# Nanobody replacements against UPF0235 protein JJ873_06270

The target, UPF0235 protein JJ873_06270 from Maricaulis sp.: MFETGSGQLDVRVRVTPKSAADSVEGLHVGADGKSALALRVRALPDKGKANKAVIALFADWARCAKRDIDVVRGATARIKTLRVSGSADQLTRIRQQLEALTHER

The starting nanobody, numbered sequentially along its chain: QVQLVESGGGLVQPGGSLRLSCAASGSIASMNTVGWYRQAPGEQRESVASMLGDLLTEYADSVKGRFTISRDNAKNTVALQMNSLKPEDTAVYYCHAIRRIRGRRYNYWGQGTQVTVSS

Co-folded model of the target and the binder:
């Protein structure tokens, strides 16, 4: 856990496209035991459309700017990695929001 | 009791690479957080990289884009791949793990491995 603030967060997400709504569904643990943030998006699985929708949904949930989020892994896959940039204070708040999901399980 | 033992440190030229490894005597899979810290002489120990399960990976600003943390639960190891090394990366690197049991947090530290980046 970072005591002096993070410079970069990489968040693992699991995306279900073609959903009825854009929503953050909480923590998903796969059959392999690996955790990810579950996201549903209305967007079709078109690479560009789905990734834009994922960025927008995460930005809204995390209360950060869309320009500060990049898909750095899994651009064409259901499992993606979002790289989040920001101030140390912003990244700390986002980390705490993600950590809270792990405490409920 | 969990013991953590680092390896892979050494002397390397600027721009070089090293891979640190941390072997655990207990289950890495049971750890809530695993990570790496470093301490240079006269400096405070600082976080370098950490993983909260597979959900979240964090890097210090000074190492982002150059270092990659990973773990192998089956082999009970945590690794730090360090690329594009700079003299300011010179430090003792410590493996770190956190286990939470009934709300209590237990910290485990390795003895450290020296990394020296010098011409």
């Amino acid at each position: 856990m970072f005591e002096t603030g993070s410079g970069q967060l990489d968040v693992r997400v699991r995306v279900t496209p073609k959903s009825a709504a854009d929503s953050v569904e909480g923590l998903h643990v796969g059959a392999d035991g690996k955790s990810a943030l579950a996201l549903r998006v209305r967007a079709l699985p078109d690479k560009g459309k789905a990734n834009k929708a994922v960025i927008a949904l995460f930005a809204d949930w995390a209360r950060c700017a869309k320009r500060d989020i990049d898909v750095v892994r899994g651009a064409t896959a259901r499992i993606k990695t979002l790289r989040v940039s920001g101030s140390a204070d912003q990244l700390t708040r986002i980390r705490q929001q993600l950590e809270a999901l792990t405490h409920e399980r | 009791q969990v013991q953590l033992v680092e390896s892979g440190g050494g002397l390397v030229q600027p721009g070089g690479s090293l891979r640190l490894s941390c072997a655990a005597s207990g289950s890495i899979a049971s750890m809530n957080t695993v990570g790496w810290y470093r301490q240079a002489p006269g400096e405070q120990r600082e976080s370098v990289a950490s993983m909260l399960g597979d959900l979240l990976t964090e890097y210090a600003d000074s190492v982002k884009g150059r270092f990659t943390i990973s773990r192998d639960n089956a082999k009970n190891t945590v690794a730090l791949q360090m690329n594009s090394l700079k003299p300011e990366d010179t430090a003792v690197y410590y493996c770190h793990a956190i286990r939470r049991i009934r709300g209590r947090r237990y910290n485990y530290w390795g003895q450290g491995t020296q990394v020296t980046v010098s011409s």

Every structure and binding effect described here was computed, and none was measured.

## Trial 1: T57M

We began in the binder's CDR2 with T57M, and predicted binding improved. The threonine had made a backbone-to-backbone hydrogen bond with D10, on a target strand. Methionine kept that bond and also laid its longer side chain against D10, while binder D61 gained contact with target G7. The extra packing probably helped, and this became the working design.

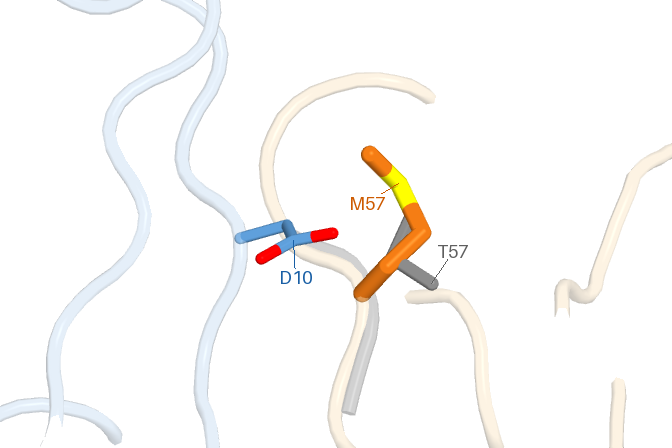
T57M beside target D10, with the old side chain in gray, the new one in orange and target residues in blue. Dashes in these pictures mark polar contacts in a single prediction; the text follows the consensus of the predictions, so the two can differ.

## Trial 2: L52N + L56F

Together, the CDR2 replacements L52N + L56F were predicted to weaken binding greatly. Binder L52 had rested on target helix residues E99 and T102, which asparagine only grazed. Phenylalanine kept L56's contacts with target L9, R95 and L98 and added V11 and E99. Lost packing at 52 or crowding at 56 could have been responsible, and neither replacement was kept.

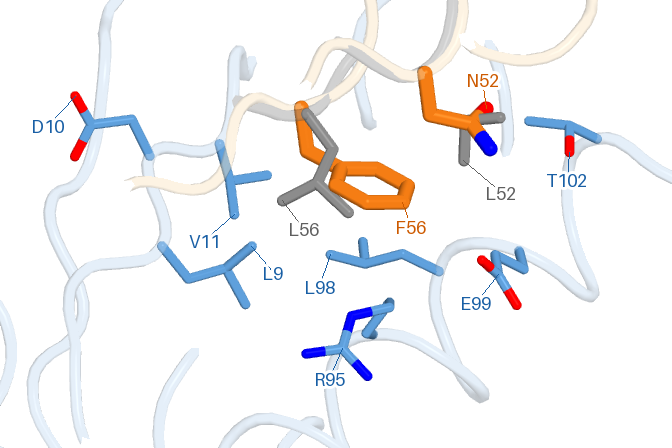
L52N + L56F with target L9, V11, R95, L98, E99 and T102.

## Trial 3: D54Q

D54Q, also in CDR2, came out far behind in the prediction and was dropped. Both side chains lay against target K34, although binder D61 lost its contact with target G7. The contacts explain little here, but removing a negative charge beside a lysine may have been costly.

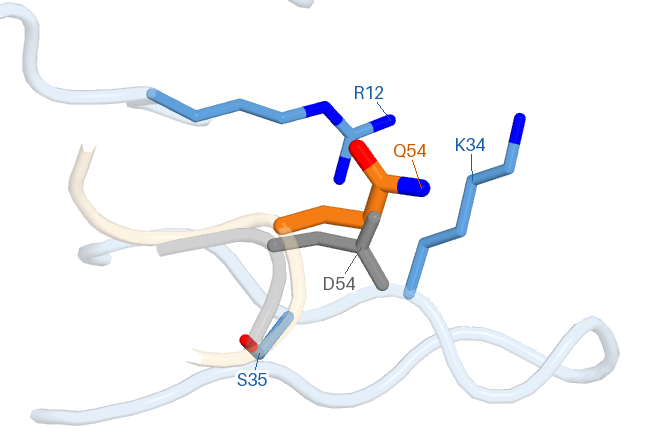
D54Q with target R12, K34 and S35.

## Trial 4: E58Y

With E58Y in CDR2, predicted binding was essentially unchanged. The glutamate had formed a salt bridge with target R95 and a hydrogen bond with S6. Tyrosine gave up both and lay against target G7, Q8, L9, L91 and R95. The pose shifted, and binder S47 and S50 formed hydrogen bonds to R95, perhaps compensating. The working design kept E58.

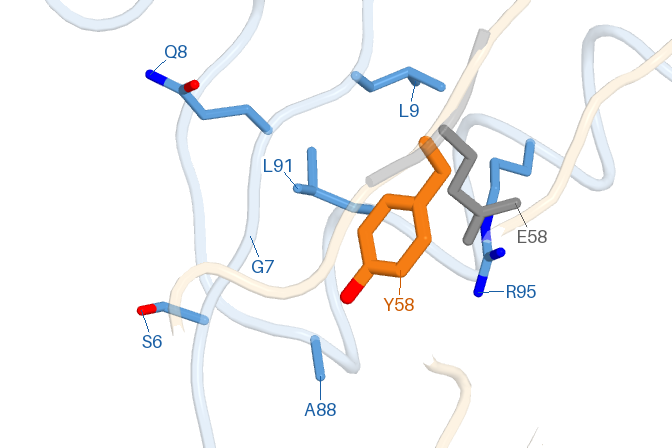
E58Y with target S6, G7, Q8, L9, L91 and R95.

## Trial 5: Y59G + R100K

Y59G + R100K sharply reduced predicted binding, and the complex could not be placed reliably. In CDR2, Y59 had made backbone hydrogen bonds with target S6, G7 and Q8 and packed against Q8. In CDR3, R100 had hydrogen-bonded to target H103. Flexible glycine may have loosened the backbone pairing, but the two effects could not be separated. Both were discarded.

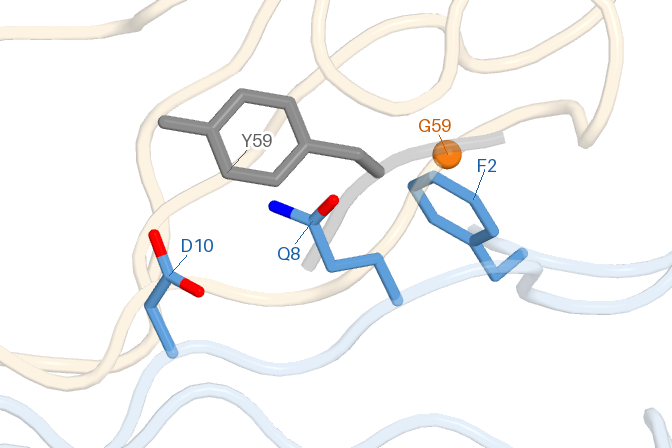
Y59G, laid onto the earlier design's pose, with target F2, Q8 and D10.

## Trial 6: S50K + I98F

The pair S50K + I98F was predicted to impair binding severely, with no dependable pose, and was set aside. S50 in CDR2 had only brushed target F2, and I98 in CDR3 had made no lasting contact. With so little to lose, the added bulk or charge was a plausible cause.

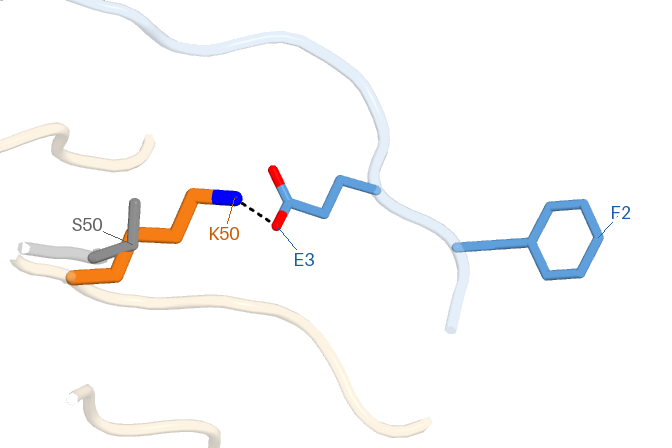
S50K with target F2 and E3.

## Trial 7: E58L

Predicted binding fell steeply with E58L, so glutamate stayed. Leucine touched target L9 and R95 but lost the salt bridge and the hydrogen bond to S6. Binder S47 also left target F2, and binder D61 and K64 left G7. Unlike tyrosine, leucine apparently brought too little in exchange.

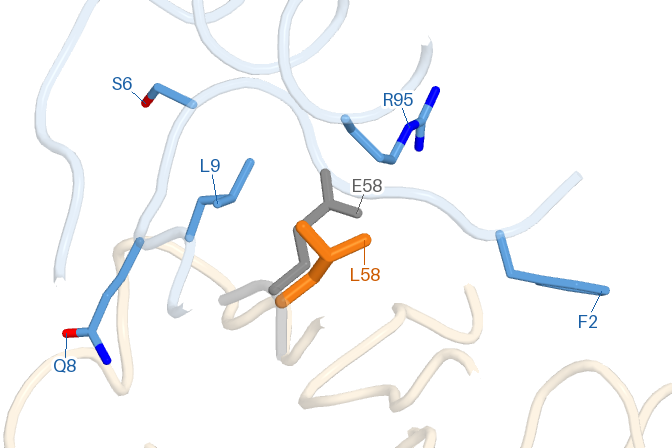
E58L with target F2, S6, L9 and R95.

## Trial 8: M57T + E58F

M57T + E58F came out behind in the prediction and was not adopted. Restoring threonine removed the packing against target D10. Phenylalanine met target T4, G7, L9 and R95, without glutamate's polar bonds. The pose shifted, and binder Y59 lost its backbone bond with target G7. Since the pair undid an earlier gain, phenylalanine could not be blamed alone.

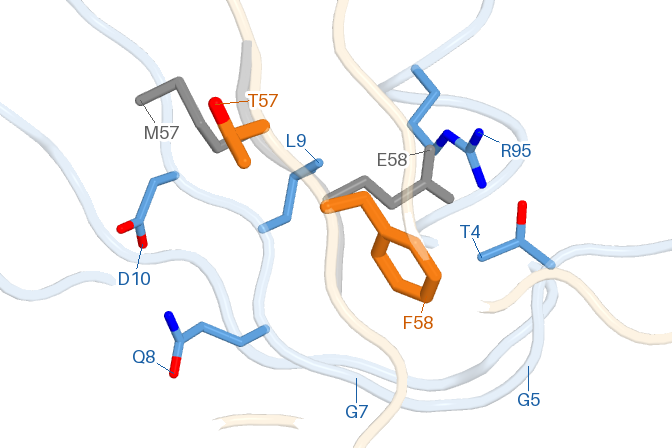
M57T + E58F with target T4, G7, L9, D10 and R95.

## Trial 9: L55D + Y59L

For L55D + Y59L, predicted binding was greatly reduced and the pose was left uncertain. Binder L55, in CDR2, had nestled among target L27, A36, L37 and L98, with backbone hydrogen bonds to R12 and S35. Burying a charge among those nonpolar residues would probably be expensive, though losing tyrosine's packing on target Q8 may also have mattered. Neither was retained.

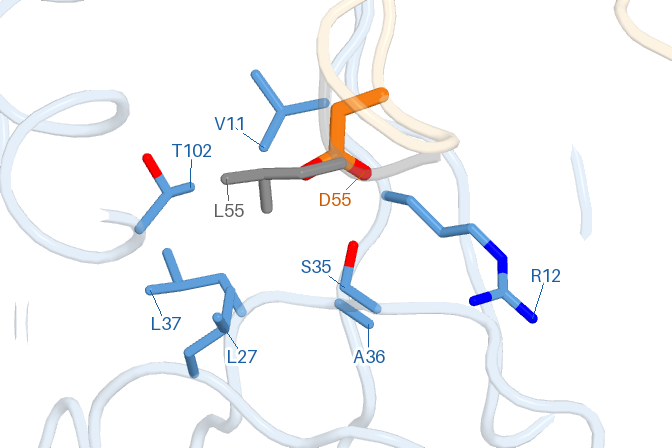
L55D, laid onto the earlier design's pose, with target R12, L27, S35, A36 and L37.

## Trial 10: L52M + L56F

L52M + L56F was predicted to weaken binding heavily and was dropped. Methionine reached target E99 but not T102, phenylalanine again added V11 and E99, and binder E58 lost its hydrogen bond to target S6. Both trials containing L56F suggested a poor fit for the ring, but both had also weakened position 52's contact with T102.

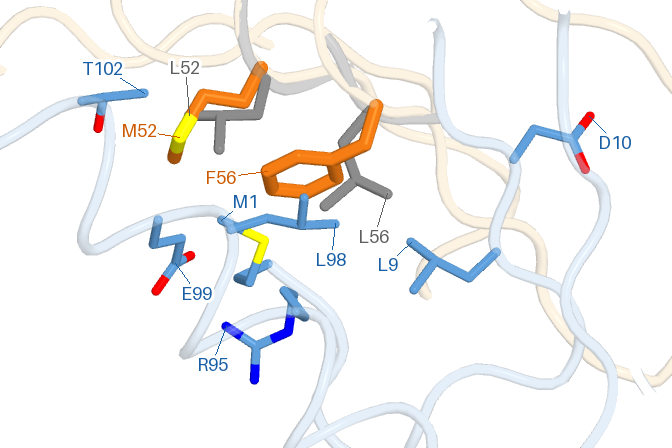
L52M + L56F with target L9, R95, L98, E99 and T102.

## Trial 11: S50D

S50D put the design far behind in the prediction, and serine stayed. Where serine had grazed target F2, aspartate formed a salt bridge with target R95. However, binder E58 lost hold of target S6, and binder Y59 lost its backbone bond with G7. The new charge may have competed with E58 for the arginine and unsettled the neighboring bonds.

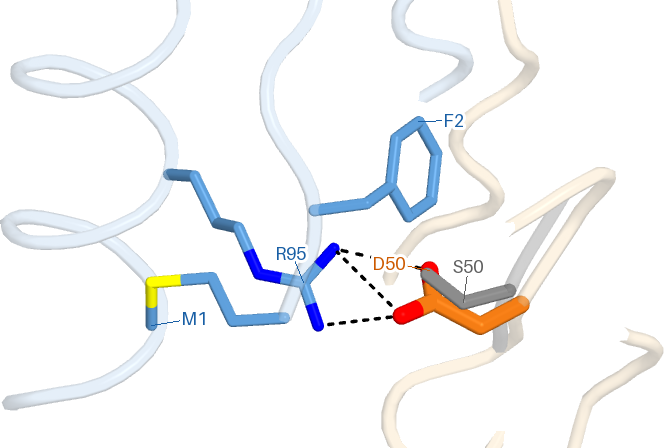
S50D with target M1, F2 and R95.

## Trial 12: L56V

A large loss of predicted binding followed L56V, which was discarded. The shorter valine still touched target L9 and L98 but no longer reached R95. Again, binder E58 lost target S6 and binder Y59 lost its bond with G7. Leucine's length seemed to help seat this stretch of CDR2 between the target's strand and helix.

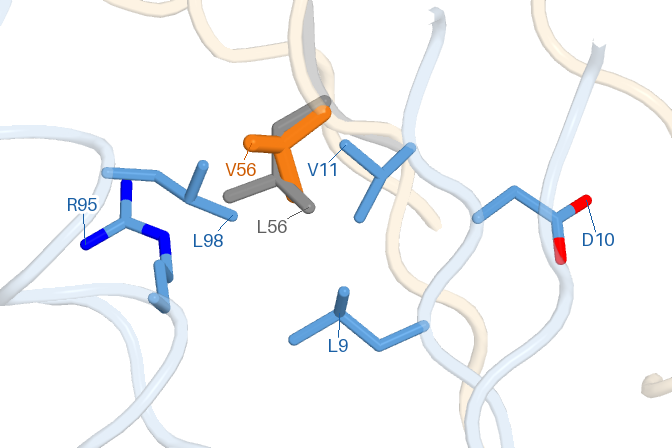
L56V with target L9, V11, R95 and L98.

## Trial 13: D54A + L55I

D54A + L55I was predicted to impair binding greatly, and no trustworthy pose emerged. Alanine removed the charge beside target K34. Isoleucine, though still nonpolar, branches nearer the backbone and may have fitted poorly among target L27, A36, L37 and L98. Either could account for the result, and both were abandoned.

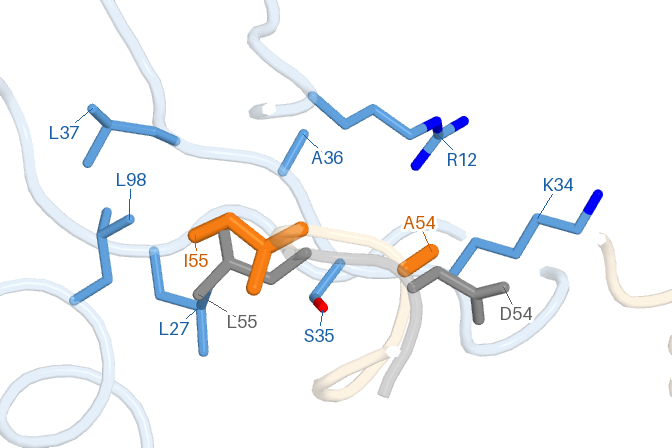
D54A + L55I with target L27, K34, A36, L37 and L98.

## Trial 14: I98V

I98V left predicted binding about where it was. Neither side chain made persistent contact with the target, consistent with a CDR3 position outside the main interface. The working design retained isoleucine.

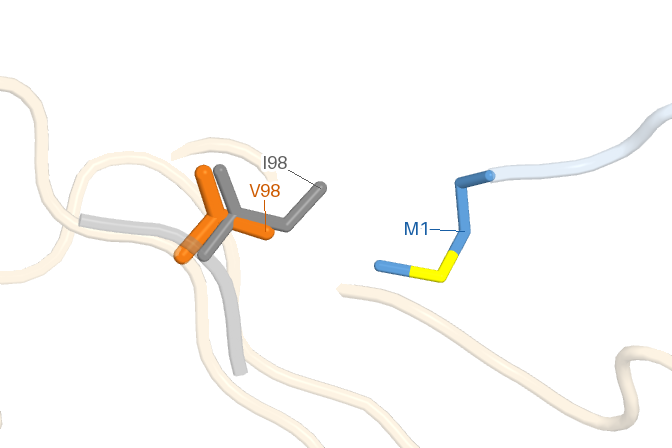
I98V with target M1.

## Trial 15: G53F

G53F in CDR2 was predicted to strengthen binding. Glycine had made no stable contact, whereas phenylalanine rested on target helix residue T102. The ring probably covered surface that had gone unused, and it joined M57 in the working design.

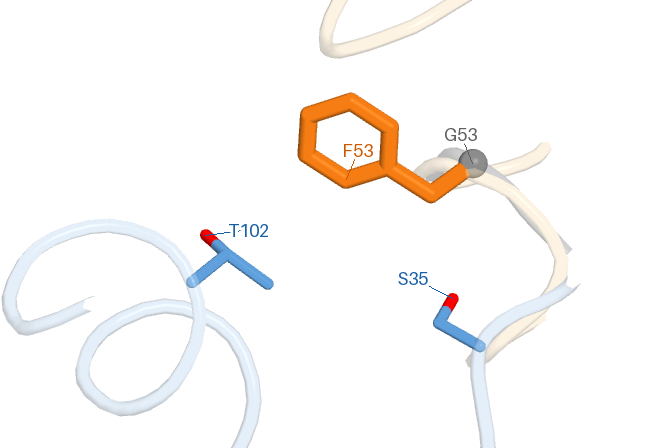
G53F with target S35 and T102.

## Trial 16: F53W

Predicted binding held roughly level with F53W. Tryptophan kept the contact with target T102 and extended to R105, at the end of the chain. Touching that possibly mobile residue brought no clear benefit, and F53 remained.

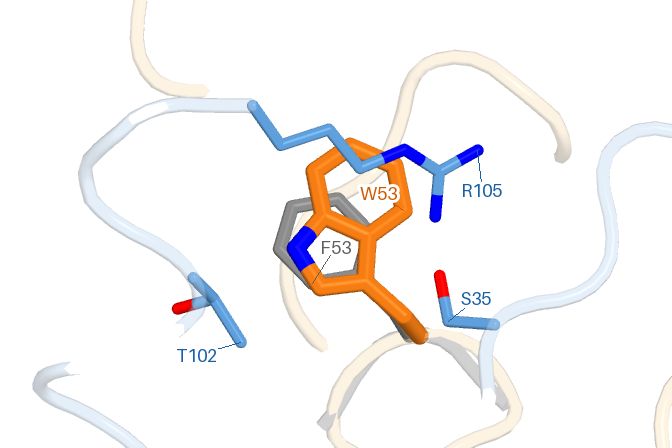
F53W with target S35, T102 and R105.

## Trial 17: D54E + I98D

D54E + I98D came out ahead in the prediction, and both entered the working design. Glutamate stayed against target K34 and hydrogen-bonded to the backbone of target S35, a residue that aspartate had bonded through its own backbone. At binder position 98, a faint contact with target M1 disappeared. Longer reach with the charge preserved was a plausible explanation, but neither replacement was tested alone.

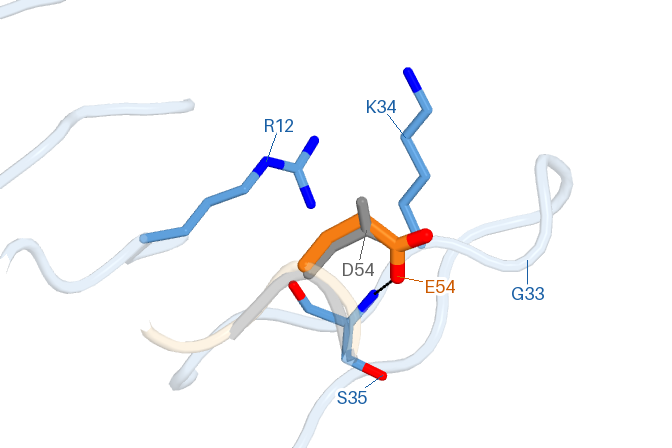
D54E with target R12, G33, K34 and S35.

## G53F + D54E + T57M + I98D

The best design overall carried these four replacements: QVQLVESGGGLVQPGGSLRLSCAASGSIASMNTVGWYRQAPGEQRESVASMLFELLMEYADSVKGRFTISRDNAKNTVALQMNSLKPEDTAVYYCHADRRIRGRRYNYWGQGTQVTVSS

Its predicted binding was greatly improved over the start, and its interface was modelled with confidence.

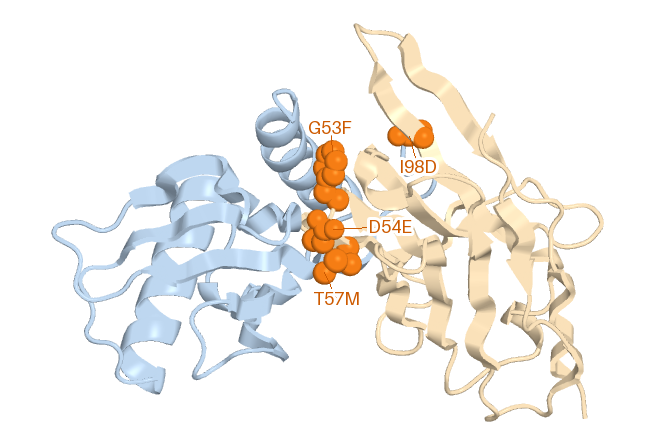
The whole final complex, with the target in pale blue, the binder in pale orange and side chains that differ from the start as orange spheres.

## What this target wants from a binder

The predictions favored an interface carried by CDR2, with the backbone of binder positions 55, 57 and 59 paired to the target strand running from G7 to R12. They favored leucine at 55 in the nonpolar pocket, and at 56 against target L9, R95 and L98, though only position 56 was tested alone. Methionine suited binder position 57 over target D10, and an aromatic ring suited 53 over T102, with phenylalanine sufficient.

An acidic side chain was favored at binder position 54 beside target K34. At 58, glutamate paired with target R95, and only tyrosine matched it, in a shifted pose. Binder L52, Y59 and a small, neutral S50 were best left in place, although much of that evidence came from paired replacements.

The changes to avoid, by these predictions, were shortening binder L56, neutralizing position 54, putting leucine at 58 and adding charge at 50. Even a new salt bridge did not pay when the existing strand pairing frayed.